The target is a class I SAM-dependent methyltransferase from Actinomycetes, possibly just one domain of it.

Target sequence: MIVDTCDHSRRFLDLGCGNGSVAKRVLEAWPQAQVLATDSDADAVVSARATLADFGDRAEVTWDDAGAQLEPGFDVIALNPPFHEGTSVDATLVQHLLDGAARLLADGGELFVVHNSHLRYRDEVQQRFARVEEVARNKRYSVLKARG

Starting minibinder: SMKKLTKEYYKALSIFLDKNDGEEGIQEVFLMYILPEEQAKKFMKKNGKDSDIFKKMLKLIKEMKKEKKENQ

Every structure and outcome here comes from computer prediction, and none has been checked at the bench.

We began with D18P, in the binder's first helix, where the aspartate only grazed the target's R137 and N138. The mutation was predicted to be strongly deleterious, and the starting sequence remained the working design. No reliable binding pose emerged, perhaps because proline distorted the helix beside an interface residue, L17.

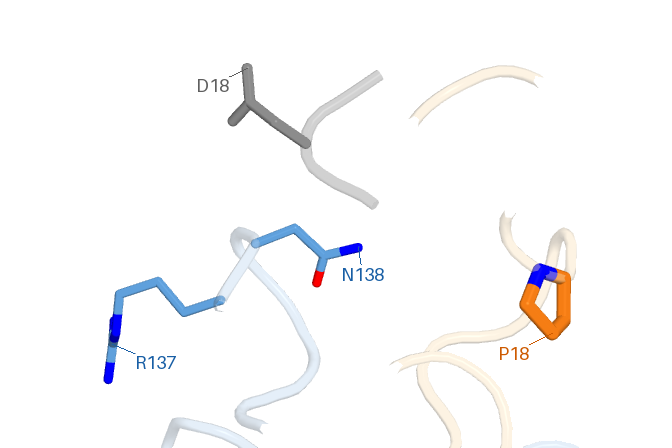
D18P, overlaid on the earlier pose near target R137 and N138, with the old side chain gray, the new one orange and target residues blue. Dashes in these pictures mark polar contacts in a single prediction; a bond that most other predictions lack is treated as absent in the text.

In the second helix, L31K replaced a leucine lying against target R25 and V26. The result was far inferior by the score. It had no dependable pose, plausibly because a positive charge now faced an arginine.

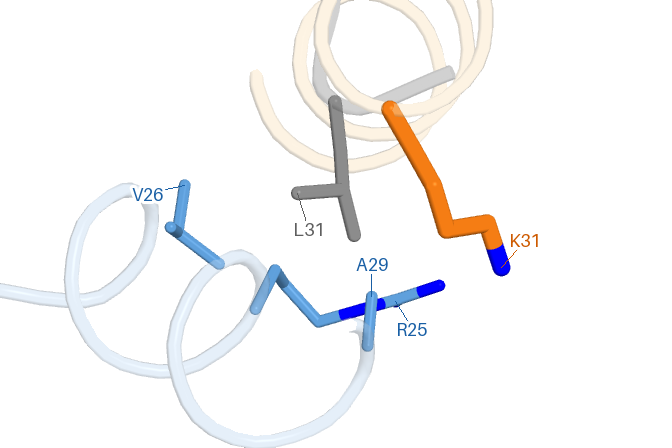
L31K beside target R25, V26 and A29.

Back in the first helix, L17D changed a leucine that rested on target A136, R137 and N138. This was predicted to be harmful. The binder could not be placed with confidence; a short, charged side chain probably covered that stretch poorly.

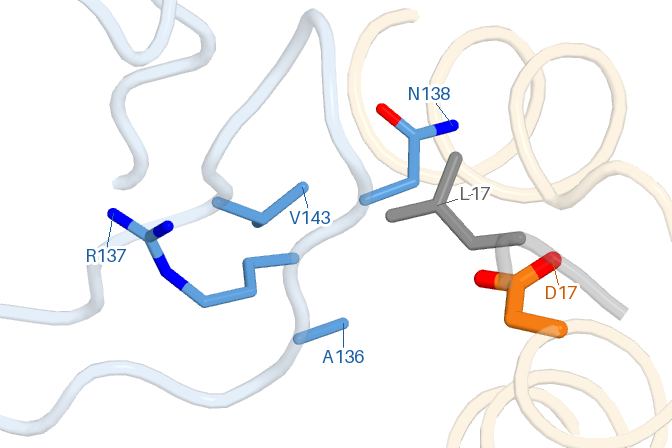
L17D, overlaid on the earlier pose, with target A136, R137, N138 and V143.

Y33A removed a second-helix ring that touched target F112, V135 and A136 and hydrogen-bonded to the backbone of V135. The modelled interaction got much stronger, and this became the working design. Alanine kept only F112, but the binder's S14 now reached target A136, and its Q39 reached W30. The tyrosine, for all its contacts, may have kept the surfaces from settling together.

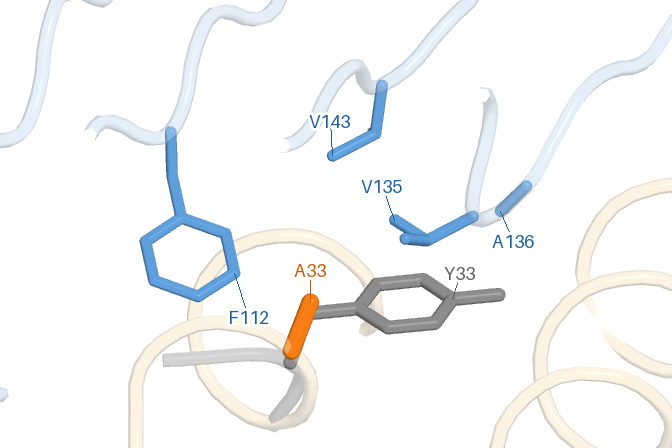
Y33A with target F112, V135, A136 and V143.

On that background, E24D shortened a second-helix glutamate with no lasting hold on the target. The mutation was predicted to be deleterious. Aspartate made no steady contact either, so the interface offered no explanation, although aspartate generally suits helices less well.

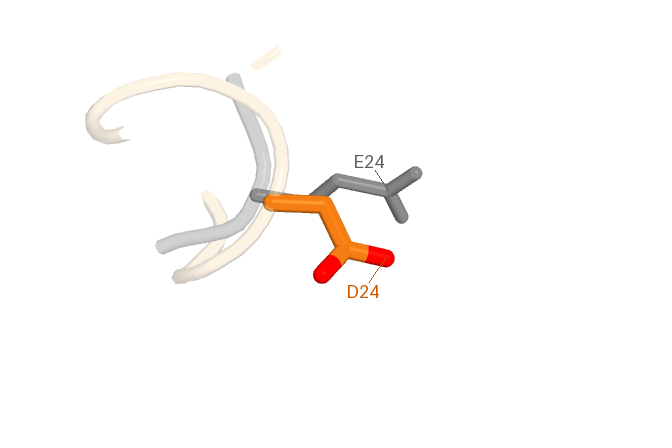
E24D, with no target residue close enough to draw.

Nearby, I26V trimmed an isoleucine nestled against target V114 and Y141. The modelled interaction weakened. Valine kept both partners and the binder's Y10 gained contacts, but its S14 left target A136. The missing methyl group may have loosened the fit.

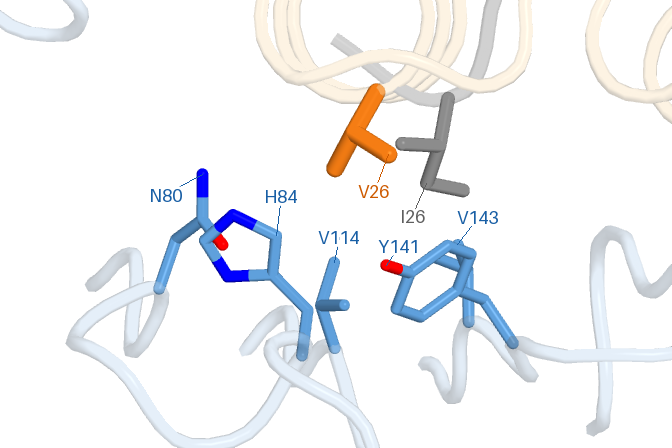
I26V among target N80, V114, Y141 and V143.

L35M altered the loop after the second helix, where leucine lay on target A29 and W30. This design was inferior by the score. Methionine retained only W30, and the pose shifted: the binder gained contacts around target E133 to V135, while its P36 and Q39 lost W30 and its S14 lost A136. Branched leucine probably seated this loop better.

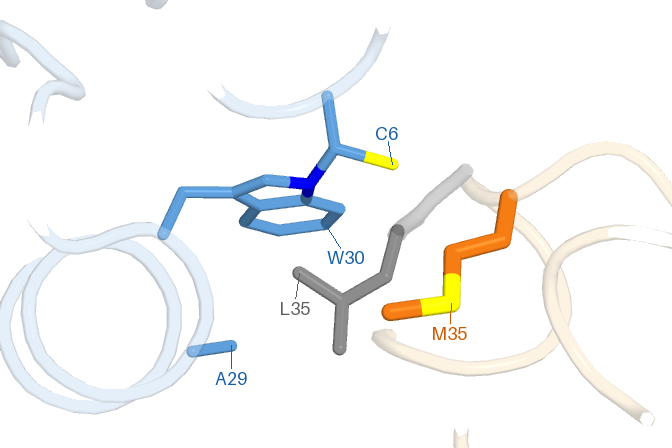
L35M near target C6, A29 and W30.

V29A shrank a second-helix valine that just brushed target A136. The prediction was that this would be harmful. Alanine made no steady contact, and although the binder's Q27 bonded to target S21, its S14 again lost A136. Valine may have supported the packing there indirectly.

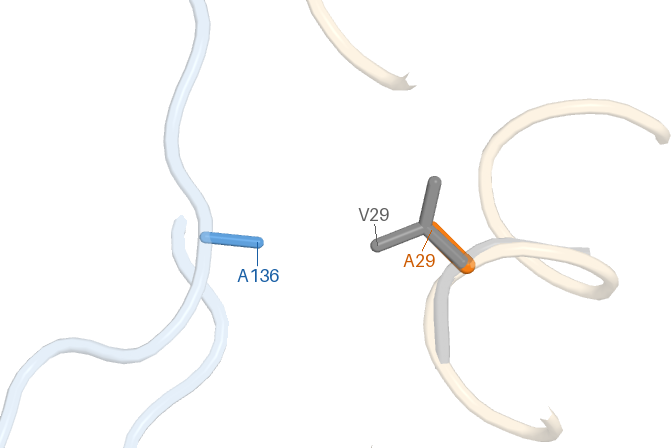
V29A beside target A136.

In the first helix, Y10R exchanged a tyrosine that leaned on target V135. The modelled interaction got weaker. Arginine kept V135 and added a salt bridge to target E133, so the contacts did not explain the decline. An exposed ion pair may simply have been worth little.

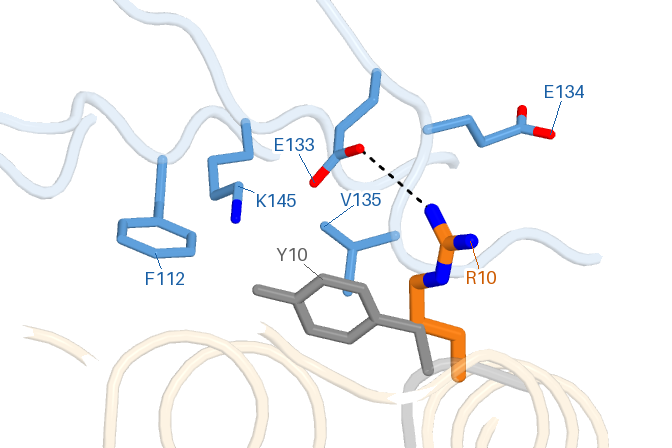
Y10R with target E133, E134, V135 and K145.

L17Y enlarged the leucine on target A136, R137 and N138, whose backbone by now also hydrogen-bonded to N138. It was predicted to be highly deleterious. Tyrosine touched R137, N138 and Y141 but gave up A136 and the hydrogen bond, suggesting that the ring was too bulky to sit as leucine had.

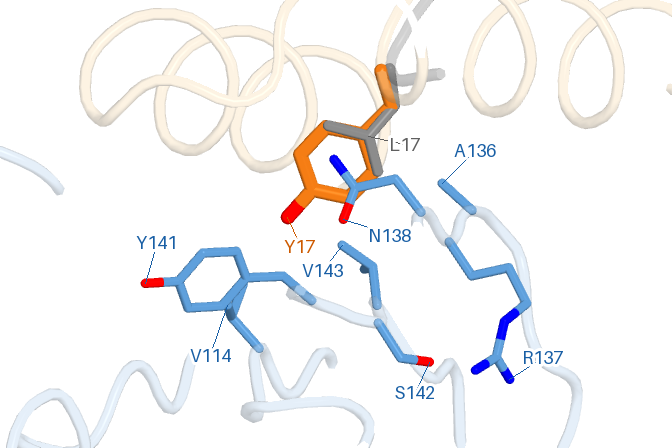
L17Y near target A136, R137, N138 and Y141.

L17T+G22I+L31E changed that same leucine, a loop glycine at the fringe of target R140 and Y141, and the leucine on target R25 and V26. The combination was far inferior by the score. No trustworthy pose appeared. Lost nonpolar cover or a strained loop could have been responsible, but no mutation could be singled out.

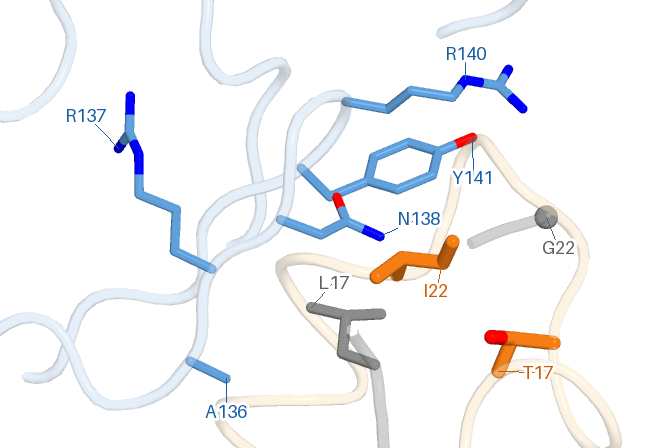
L17T+G22I, overlaid on the earlier pose, with target A136, R137, N138, R140 and Y141.

In the third helix, Q39E put a charge on the glutamine touching target W30. This was predicted to be beneficial, and it joined Y33A in the working design. Glutamate only skimmed target A29 through Q32. Elsewhere, the backbone bond to target N138 passed from the binder's L17 to its N20, and its E23 settled against target Y141. The contacts gave no clear reason for the gain.

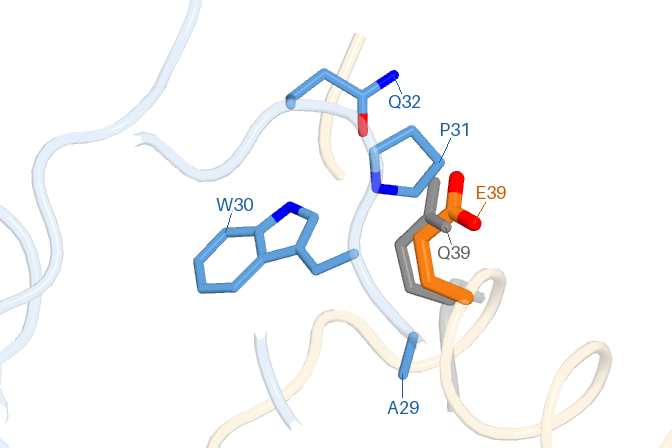
Q39E near target A29, W30, P31 and Q32.

E23R then reversed the charge of that second-helix glutamate, which both touched and hydrogen-bonded to target Y141. The mutation was predicted to be neutral and was not kept. Arginine lost the bond but still lay against the ring, so neither the bond nor the sign of the charge seemed decisive.

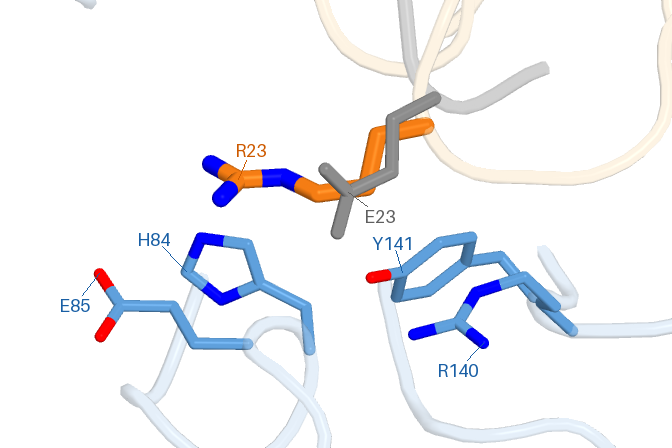
E23R with target H84, E85, R140 and Y141.

Next came Q27E+L31Q+F43Y. The glutamine had hydrogen-bonded to target N80, the leucine had covered R25 and V26, and the third-helix phenylalanine had rested on R25, E28 and A29. The modelled interaction got stronger, and all three entered the working design.

The binder's E27 now bonded to target S21, its Q31 touched V22 and bonded to R25, and its Y43 kept the old packing while bonding to target E28. Polar partners for this target helix may have helped, though the credit could not be divided. At position 31, uncharged glutamine could plausibly pair with the arginine without the repulsion of lysine or the cost of burying a glutamate.

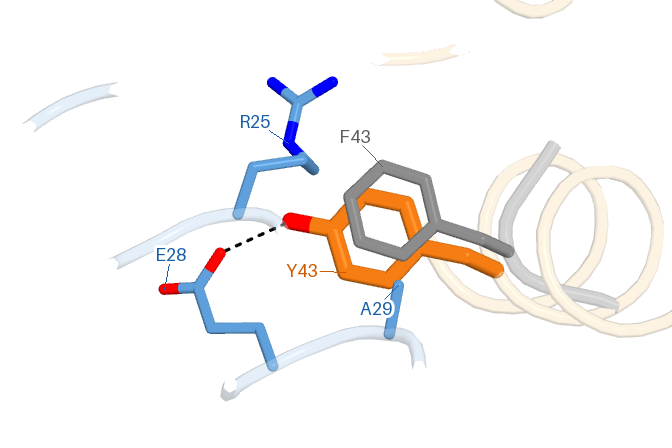
F43Y against target R25, E28 and A29.

D21P+F30L+N47H combined a loop position that skirted target N138, R140 and Y141, a second-helix ring surrounded by target V22, A78, N80, F112, V113, V114 and V143, and a third-helix position with no steady partner. Together they were predicted to be harmful. Proline stayed peripheral and histidine found no lasting contact, while leucine reached only N80 and V114. The emptier pocket was a likely cause, though this design alone could not establish that.

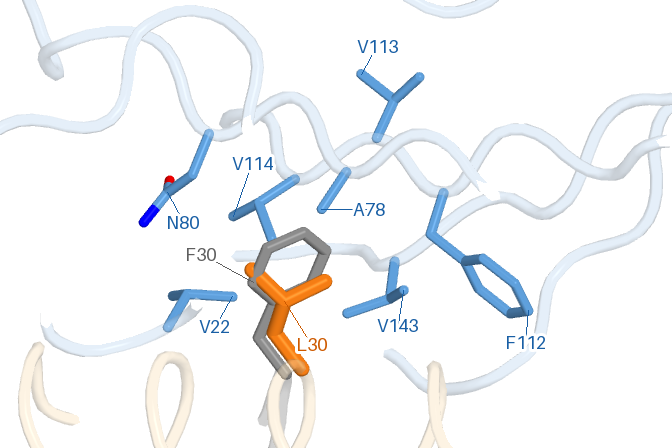
F30L among target V22, A78, N80, F112, V114 and V143.

In the fourth helix, L58I changed a leucine that did not steadily engage the target. By the score, this design was inferior. Isoleucine stayed clear of the target too, yet contacts rearranged, and the binder's E28 lost its salt bridge to target R25. Branching near the backbone may have disturbed the binder's own packing.

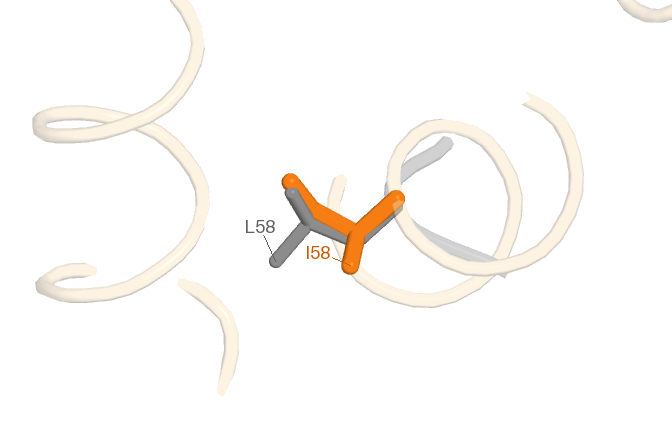
L58I, with no target residue within drawing range.

F30L by itself removed the ring from its pocket between target V22, A78, F112 and their neighbours. The modelled interaction got much weaker. Leucine touched only V114 and Y141, and the binder's S14, L17 and I26 each lost a contact. The ring apparently both filled the pocket and held the surrounding interface in place.

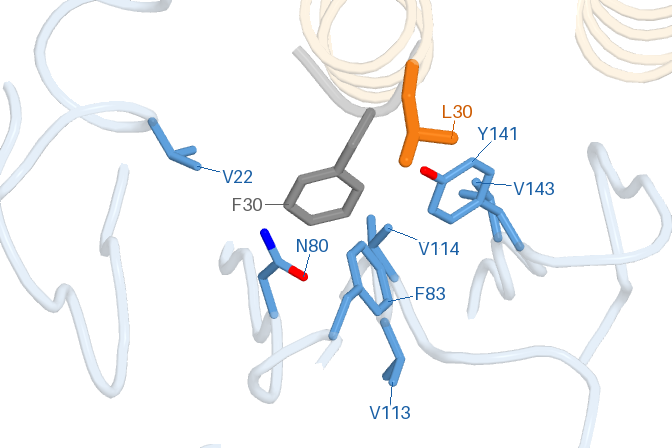
F30L near target V22, N80, V114, Y141 and V143.

The best design overall carried Q27E+L31Q+Y33A+Q39E+F43Y. It was far superior to the start by the score, with a confidently predicted interface.

Final sequence: SMKKLTKEYYKALSIFLDKNDGEEGIEEVFQMAILPEEEAKKYMKKNGKDSDIFKKMLKLIKEMKKEKKENQ

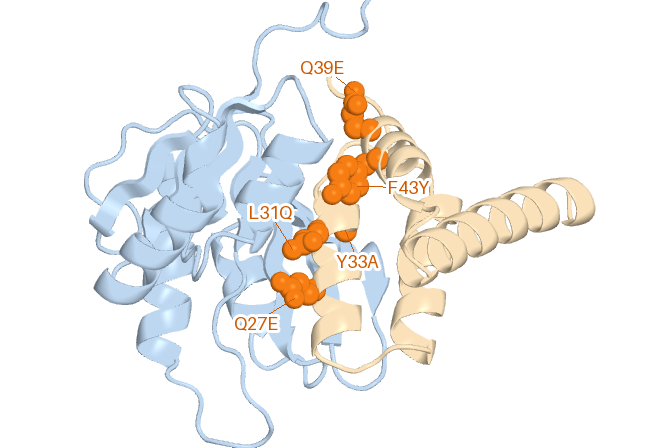
The final complex, with the target pale blue, the binder pale orange and the mutated side chains as orange spheres.

So what did this target want? The predictions favored a nonpolar core: phenylalanine at binder position 30 in the pocket around target A78, F112 and V114, flanked by isoleucines at 26 and 34, although 34 was never varied. They favored leucine at 17 against target A136 to N138, leucine at 35 beside W30, tyrosine at 10 on V135, and a small alanine at 33. Along the target helix from S21 to A29, they preferred the binder's E27, Q31 and Y43 as a hydrogen-bonding set, with glutamate at 39 at the edge.

They argued against shrinking positions 26, 29 or 30, putting charge or bulk at 17, facing target R25 with lysine at 31, and placing proline at 18. Even conservative swaps away from the interface, at 24 and 58, carried a predicted cost.